# Editing an antibody Fv against a Nif11 domain-containing protein

The target was a Nif11 domain-containing protein from Lentisphaerota: MSAEIARAFCVRMMTDEDFRAALAGVRETAEIDKIMADEKYSFTKDDLNKVVGEVVGHKLEEGELEKLVCGFYEEQMASGNPDACKVVVEWIRNLK

The starting Fv, with its heavy (HC) and light (LC) chains each numbered sequentially: VH: EVQLQESGAELMKPGASVKISCKATGYTYRFYAVEWIKQRPGHSLEWIGEIYLYFGTIYYNEKVKGKVTFTADASSNTAYMQLSSLTSEDSAVYYCARTFMVIDYWGQGTTLTVSS VL: DIELTQSPATLSVTPGDSVSLSCRASQSIKNRLHWYQQKSHESPRLLIKYASKLESGIPSRFSGSGSGTDFTLSINSVETEDFGVYFCQQKRNNLVTFGGGTKLDIK

Folding the sequences together gives this model.
Amino acid sequence: MSAEIARAFCVRMMTDEDFRAALAGVRETAEIDKIMADEKYSFTKDDLNKVVGEVVGHKLEEGELEKLVCGFYEEQMASGNPDACKVVVEWIRNLK
Amino acid sequence: EVQLQESGAELMKPGASVKISCKATGYTYRFYAVEWIKQRPGHSLEWIGEIYLYFGTIYYNEKVKGKVTFTADASSNTAYMQLSSLTSEDSAVYYCARTFMVIDYWGQGTTLTVSS
Amino acid sequence: DIELTQSPATLSVTPGDSVSLSCRASQSIKNRLHWYQQKSHESPRLLIKYASKLESGIPSRFSGSGSGTDFTLSINSVETEDFGVYFCQQKRNNLVTFGGGTKLDIK
């Protein structure tokens, strides 16, 4: 149930540029928590690690999830915003 | 470098089914979709749909529901598109293409000819 | 659904001319418009992403501009290898749309 919600979140991150921009455009992680609640994305860090680990074909190492998430912001970082994924990465680190 | 290799040209009769493959090589990152795109002679590109190979998520263009089925074999990095109940309107070149946020690599195209 | 309208349908030019191709979206797509070139008997290839970002390996005579609904692909000093069909493309709400294409022909 929550693992399926985490899978839906991963697909949303891959497919929805507006959603990615909304997550990266906030100032602090509490604003991301509100976006997740409004979108009904309720899952744990373990759910997310499991789903992503299945896709990449191995158990995720420390810091690997954060690097993968920043991959979605590669163009913004290359275009003069090196901190484009900063708040999203902080949110992932604090995810329970 | 990423390369997409499609299966070879097909000559089919009306009413038959065909399965076209698209194998990706030269890339190990798994967060991408395979797009399927139709181009009839003298026409623009028509998006058929996409499959997120490793997630298994599929989106079809609503106009082709019931005609097209996507499948994938993640272990071989191969996506498949099956077209059913073929008619002459299905005669076209079919491209697969890869998307990681932007469609950046295209297969060589598979020519499908449906004639009686 | 978002529609993309390209104009003109055909543009006849002499090598060395500079040209602009138009793509108009039926509603705002911000900067999420991409341009592709398709030469005769070839697959499309990506030229410009996000309205104005030149793809690696594409000659600098190509440039893109616009945002919202109106986008332009410009070719400064057309070369003989540039003749072919140009498509604009967008993706929103899990739906991909291509424009009808602009054919760039030799005069």
């Amino acid at each position: 149930m929550s693992a399926e919600i985490a899978r839906a979140f991963c697909v949303r991150m891959m497919t929805d540029e507006d959603f990615r921009a909304a997550l990266a455009g906030v100032r602090e992680t509490a604003e991301i928590d509100k976006i997740m609640a409004d979108e009904k994305y309720s899952f744990t860090k373990d759910d997310l690690n499991k789903v992503v680990g299945e896709v990449v074909g191995h158990k995720l190492e420390e810091g690997e999830l954060e690097k993968l998430v920043c991959g979605f912001y590669e163009e913004q970082m290359a275009s003069g915003n090196p901190d484009a994924c900063k708040v999203v990465v902080e949110w992932i680190r604090n995810l329970k | 470098e990423v390369q997409l290799q499609e299966s070879g040209a097909e000559l089919m009769k009306p009413g038959a089914s065909v399965k076209i493959s698209c194998k990706a090589t030269g890339y190990t990152y798994r967060f991408y979709a395979v797009e399927w795109i139709k181009q009839r002679p003298g026409h623009s590109l028509e998006w058929i749909g996409e499959i997120y190979l490793y997630f298994g998520t599929i989106y079809y263009n609503e106009k082709v529901k019931g005609k097209v089925t996507f499948t994938a074999d993640a272990s071989s990095n191969t996506a498949y598109m099956q077209l059913s109940s073929l008619t002459s309107e299905d005669s076209a070149v079919y491209y697969c293409a890869r998307t990681f946020m932007v469609i950046d690599y295209w297969g060589q195209g598979t020519t499908l000819t449906v004639s009686s | 659904d978002i529609e993309l309208t390209q104009s003109p349908a055909t543009l006849s030019v002499t090598p060395g001319d500079s040209v602009s191709l138009s793509c108009r979206a039926s509603q705002s797509i911000k900067n999420r418009l991409h341009w592709y070139q398709q030469k005769s008997h070839e697959s499309p290839r990506l030229l410009i992403k996000y309205a104005s970002k030149l793809e690696s390996g594409i000659p600098s005579r190509f440039s893109g501009s616009g945002s919202g609904t109106d986008f332009t692909l410009s070719i400064n000093s057309v070369e003989t290898e540039d003749f072919g069909v140009y498509f604009c493309q967008q993706k929103r709400n899990n739906l991909v749309t291509f424009g009808g294409g602009t054919k760039l022909d030799i005069k």

Every structure and binding outcome here is a computed prediction, with no measurement behind it.

1. The first mutant was HC M101L, in CDR-H3, where the methionine lay against target R20 and F72. On a quick pass, the change was predicted to help binding. Leucine kept the F72 contact, though it no longer reached R20. A branched, less flexible hydrocarbon may have sat more snugly against that aromatic ring. This mutant became the current lead.

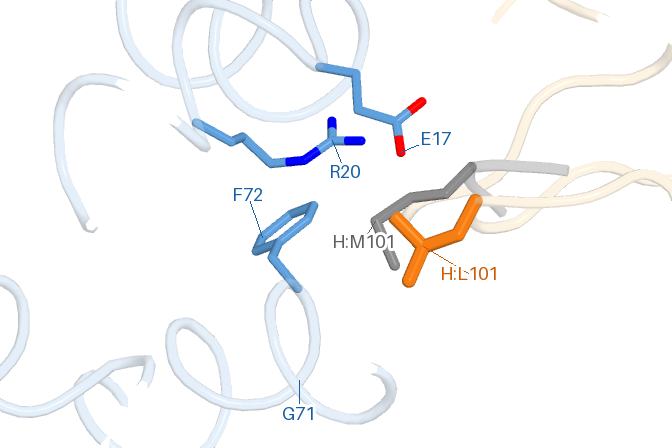
HC M101L near target E17, R20, G71 and F72, with the old side chain gray, the new one orange and target residues blue, as in all the close-ups. Each close-up shows one of several predicted models, with close polar atoms joined by dashes; the discussion ignores those that don't recur across predictions.

2. LC K53R changed a CDR-L2 lysine that formed a salt bridge with target E75. Introduced into the binder, it left the predicted affinity about the same. Arginine kept the bridge and added a hydrogen bond to the E75 backbone, but either positive side chain apparently served. The current lead kept its lysine.

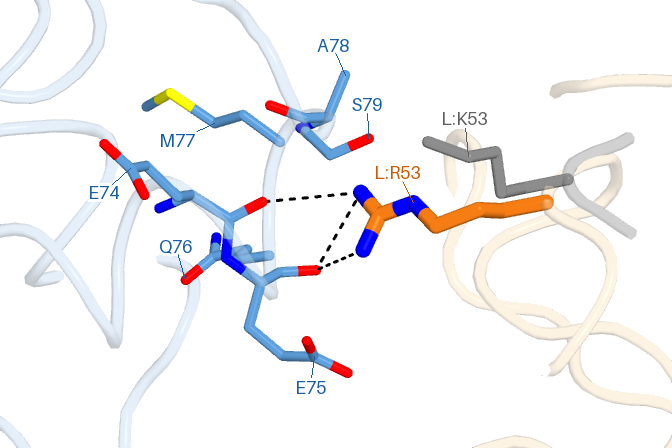
LC K53R beside the target stretch from E74 to S79.

3. HC F100Y/LC N94D changed both CDR3 loops. HC F100 rested on target F72, while LC N94 only grazed target T15. In the computational screen, the pair was predicted to weaken binding sharply, and no reliable bound structure emerged. The new hydroxyl may have been awkward in a greasy contact, or the aspartate may have been repelled by target E17 and D18. Neither change was tested alone, and both were dropped.

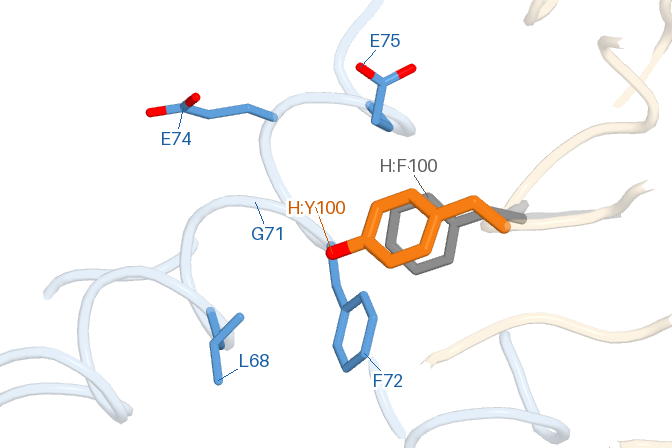
HC F100Y with target L68, G71, F72, E74 and E75.

4. HC F55Y added a hydroxyl to a CDR-H2 ring nestled among target R7, C10, V11, M14 and V55. Modelled binding dropped steeply, and the mutant could not be placed on the target with confidence. That pocket was largely nonpolar, so the hydroxyl probably lacked either room or a partner to make up for the water it would shed. Phenylalanine stayed.

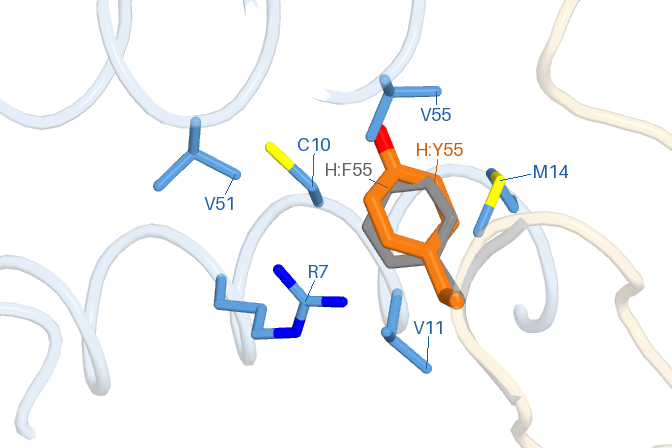
HC F55Y laid onto the earlier design's pose, among target R7, C10, V11, M14, V51 and V55.

5. Next came HC F31L/LC Y50Q. HC F31, in CDR-H1, contacted target M14, V55 and V56, and LC Y50, in CDR-L2, leaned on target E75. The binder bearing both changes was predicted to stick far worse than the current lead. Its binding geometry was uncertain. Giving up two aromatic rings probably cost packing surface, though the loss could not be assigned to either one. The mutant was set aside.

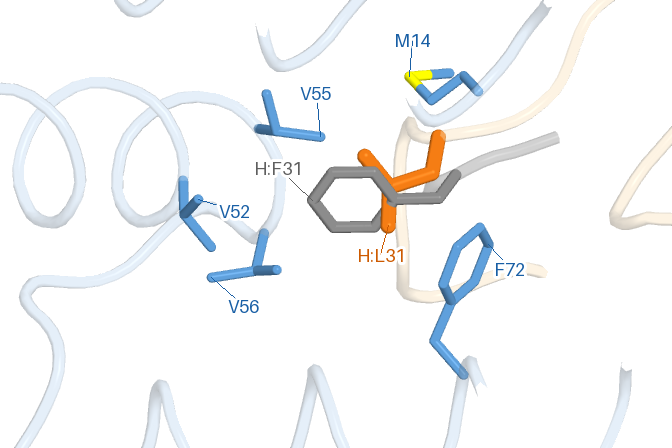
HC F31L with target M14, V52, V55, V56 and F72.

6. HC Y54Q replaced a CDR-H2 tyrosine that only brushed target R7 and V55. A quick computational pass suggested that it hurt binding badly, and it gave no dependable complex. Such light contacts did not explain so large a loss. The ring may have supported the loop that presented HC Y52 and HC F55, and it was retained.

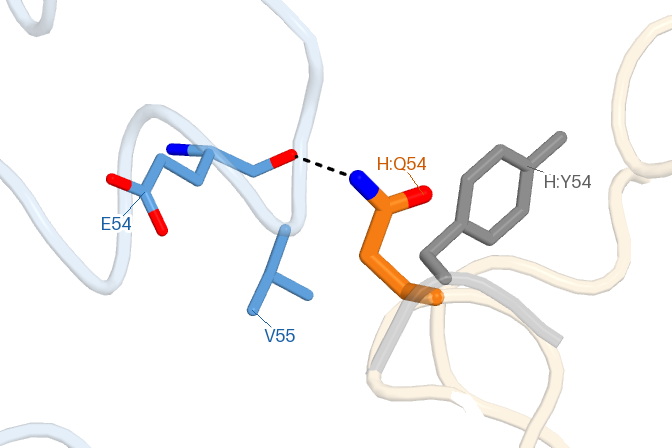
HC Y54Q next to target E54 and V55.

7. In HC Y29G/LC Y50T, the CDR-H1 tyrosine had only skimmed target L68, while the LC tyrosine lay against target E75. With both changes introduced, predicted affinity was severely compromised, and no convincing binding mode was found. Glycine could have loosened CDR-H1, threonine could have been too short to replace the LC ring, or both. Neither change was kept.

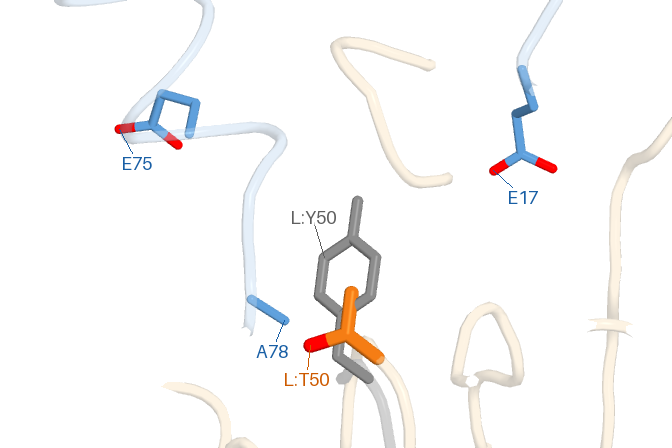
LC Y50T with target E17, E75 and A78.

8. LC R32W/R92Y swapped two arginines for aromatics. LC R32, in CDR-L1, formed salt bridges with target E17 and D18, and LC R92, in CDR-L3, paired with D18. The screen predicted much weaker binding, with no trustworthy placement on the target. Neutral rings cannot balance carboxylates, so the likely problem was the loss of positive charge facing this acidic patch, perhaps compounded by bulk. Both arginines stayed.

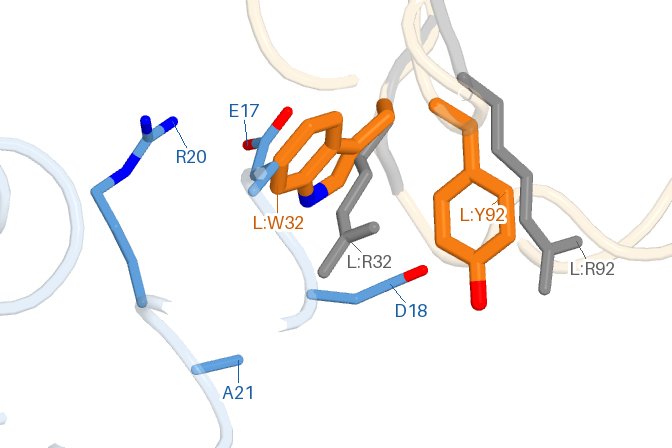
LC R32W/R92Y laid onto the earlier design's pose, near target E17, D18, R20 and A21.

9. HC R30G/Y59H changed a CDR-H1 arginine that lay across target V55 and V56 and a CDR-H2 tyrosine that contacted target T15. Binding rose substantially, according to the model. Yet HC G30 merely grazed V55, HC H59 hardly met T15, and the salt bridge from LC K53 to target E75 disappeared. These contacts did not explain the gain. Removing a long, charged side chain from beside the valines may have let CDR-H1 settle better, but neither change was isolated. Both went into the current lead.

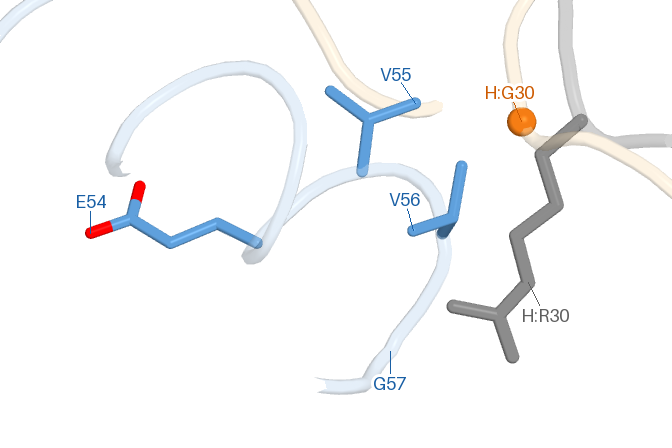
HC R30G beside target E54, V55, V56 and G57.

10. HC Y52Q replaced the CDR-H2 ring covering target M14 and T15. The binder bearing it was predicted to hold the target far less well than the current lead. Glutamine scarcely reached M14 and lost T15, while HC F55 lost touch with target C10. A new backbone hydrogen bond between HC G30 and target V55 did not compensate. A flexible amide was probably a poor substitute for a broad, flat ring, and tyrosine stayed.

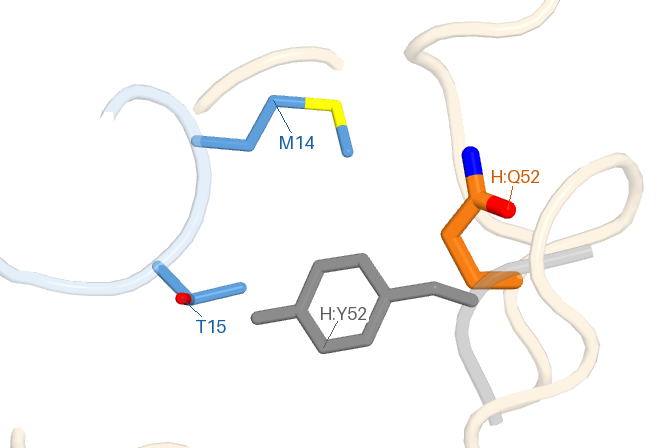
HC Y52Q with target M14 and T15.

11. HC Y29N revisited the CDR-H1 tyrosine, which by now rested on target V56 and L68. In a quick modelling pass, the change seemed to help binding. Asparagine kept the V56 contact, and HC F31 took over at L68. LC N31 also gained a hydrogen bond to target S79, while HC Y54 lost one to target E54. The smaller residue may have made room for HC F31, which would not guarantee that the glycine in mutant 7 was harmless. This became the current lead.

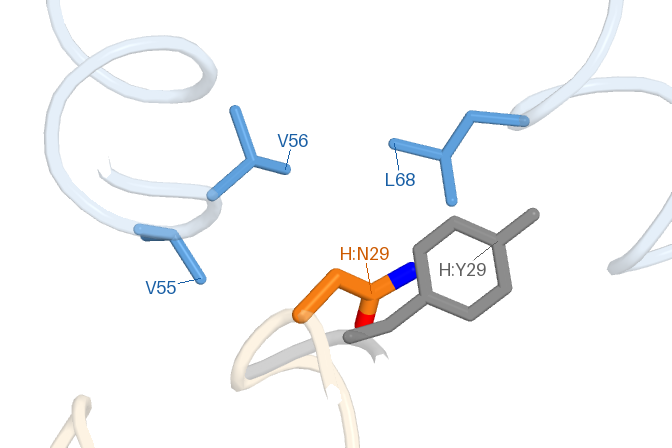
HC Y29N with target V55, V56 and L68.

12. HC L101W enlarged the CDR-H3 leucine, which in the current lead touched both R20 and F72 on the target. The predicted affinity came out lower. Tryptophan kept those contacts and reached target M14 too, but HC F100 lost target G71 and LC N31 lost its hydrogen bond to target S79. The large ring probably nudged its neighbors out of place, so leucine was kept.

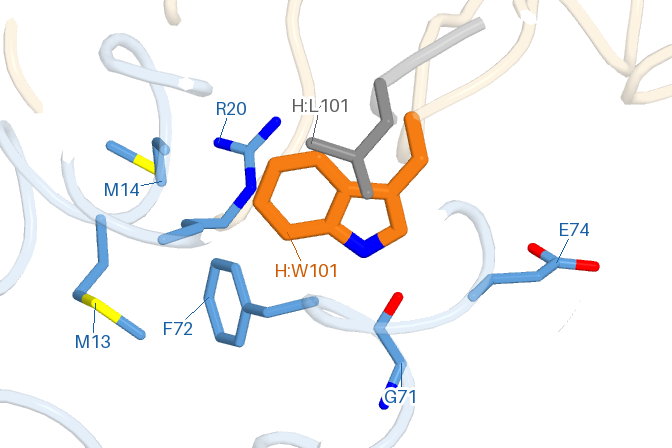
HC L101W among target M13, M14, R20, G71, F72 and E74.

13. HC F31I changed a ring that now sat among target C10, M14, V52, V55, V56, L68 and F72. The screen predicted a large loss of binding. Isoleucine held on to only M14, V55 and V56. Hydrogen bonds from LC N31 to the target E75 backbone and from the LC N93 backbone to target E17 also vanished. Being hydrophobic was apparently not enough without the reach to fill the pocket, which may also have applied to leucine in mutant 5. Phenylalanine remained.

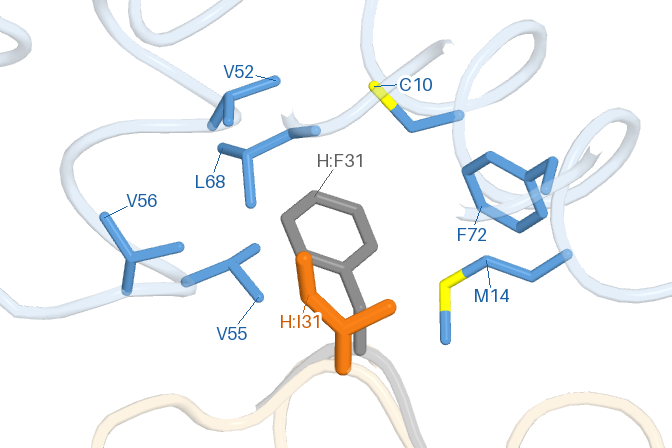
HC F31I among target C10, M14, V52, V55, V56, L68 and F72.

14. HC Y52G removed the side chain lying over target M14 and T15 altogether. Modelled binding fell a long way. Glycine made no stable contact with the target, the LC K30 salt bridge to target D18 broke, and the LC N93 backbone hydrogen bond to target E17 was lost. The ring seemed to help seat the whole Fv as well as cover its own patch. The current lead was unchanged.

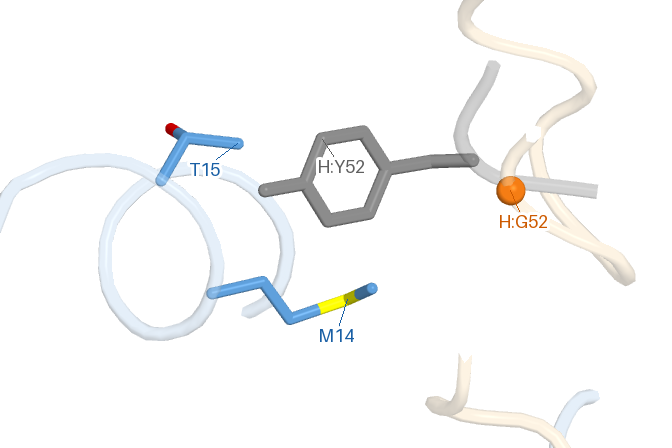
HC Y52G with target M14 and T15.

15. HC Y52K/LC Y50H changed the same HC tyrosine along with the LC tyrosine, which now lay along target E74, E75 and A78. This binder was expected to stick much worse than the current lead. Histidine preserved those contacts, but lysine kept only target M14. Although LC N94 gained a hydrogen bond to the target T15 backbone, HC F31 lost target F72, LC K30 lost target D18, and LC N31 lost target S79. Given mutants 10 and 14, the missing HC ring was the likelier cause, though histidine could not be cleared. Both changes were dropped.

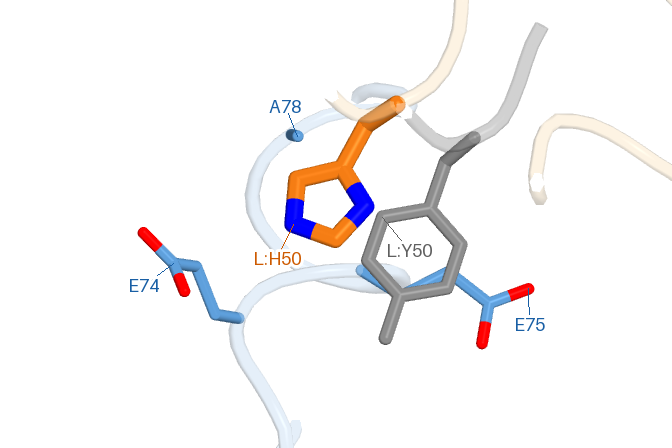
LC Y50H with target E74, E75 and A78.

16. HC Y54F removed the hydroxyl from a tyrosine that contacted target V55 and hydrogen-bonded to target R7 through its backbone. A quick pass predicted little effect on binding. Phenylalanine kept both interactions and added contact with target E54, while the LC N93 backbone hydrogen bond to target E17 was lost. Taken with mutant 6, this suggested that the ring mattered and the hydroxyl did not. The current lead kept tyrosine.

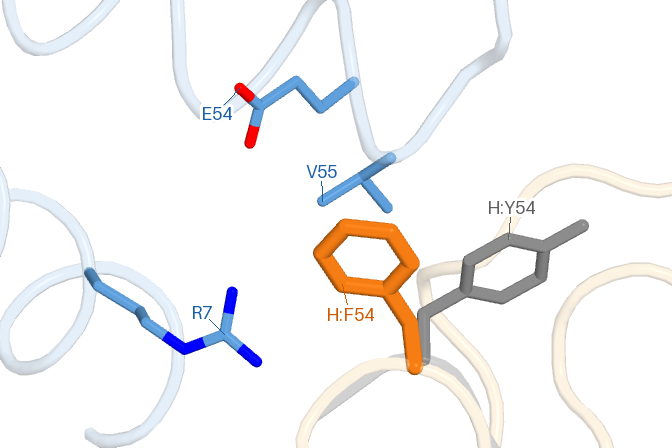
HC Y54F with target R7, E54 and V55.

17. HC N29Q/LC R92K combined two conservative changes. The asparagine contacted target V56, and the arginine by now only brushed target E17. With both introduced, predicted affinity was roughly conserved. Glutamine still touched V56, and lysine made no lasting contact. HC F31 lost target L68, and the hydrogen bonds from LC N31 to target E75 and LC N93 to target E17 disappeared. Preserving an amide and a positive charge may have been enough, but the mutant offered no gain and was not adopted.

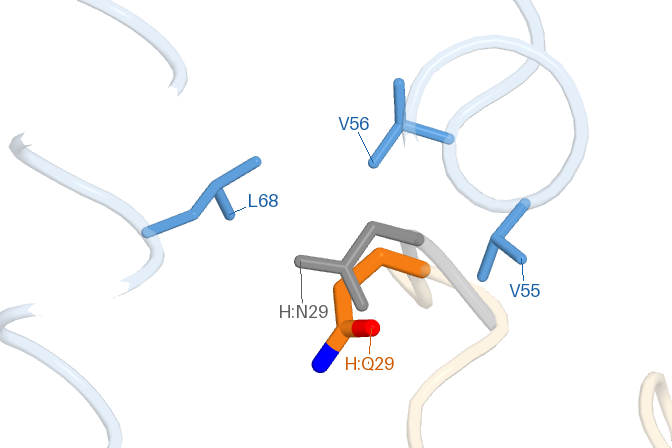
HC N29Q with target V55, V56 and L68.

The best design overall was mutant 11, carrying HC Y29N/R30G/Y59H/M101L and the original LC. It had a confidently modelled interface and was predicted to bind far better than the starting Fv.

Its sequence was: VH: EVQLQESGAELMKPGASVKISCKATGYTNGFYAVEWIKQRPGHSLEWIGEIYLYFGTIHYNEKVKGKVTFTADASSNTAYMQLSSLTSEDSAVYYCARTFLVIDYWGQGTTLTVSS VL: DIELTQSPATLSVTPGDSVSLSCRASQSIKNRLHWYQQKSHESPRLLIKYASKLESGIPSRFSGSGSGTDFTLSINSVETEDFGVYFCQQKRNNLVTFGGGTKLDIK

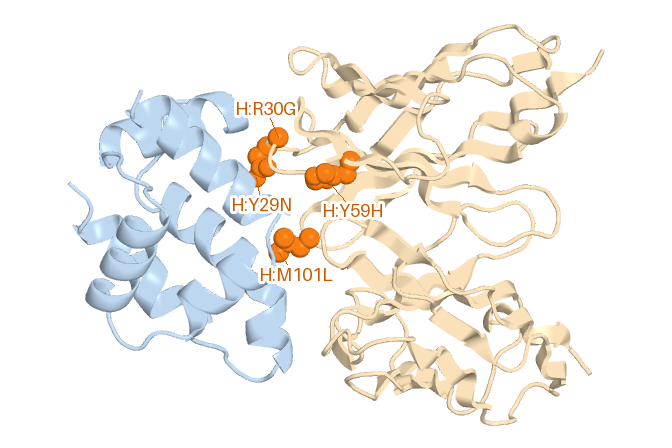
The final complex, with the target pale blue, the binder pale orange and the side chains that differ from the start shown as orange spheres.

On this helical target, the predictions favored a core of HC aromatics. HC F31 filled the hydrophobic pocket running from target M14 to V55 and F72, HC F55 fitted against target C10, V11 and M14, and HC Y52 covered target M14 and T15. HC 54 took either tyrosine or phenylalanine. Against target F72, HC F100 was joined best by a medium-sized leucine at HC 101. At the rim, the models preferred a modest amide at HC 29, and glycine at HC 30 together with histidine at HC 59.

The LC supplied charge for the target's acidic residues: LC K30 faced D18, LC R32 bridged E17, D18 and E75, and LC K49 met E74. LC Y50 lay along the same helix as E74 and E75, although its own importance was never isolated. The predictions argued against removing the rings at HC 31, 52 or 54, adding a hydroxyl at HC 55, crowding HC 101 with tryptophan, or trading both LC R32 and LC R92 for aromatics.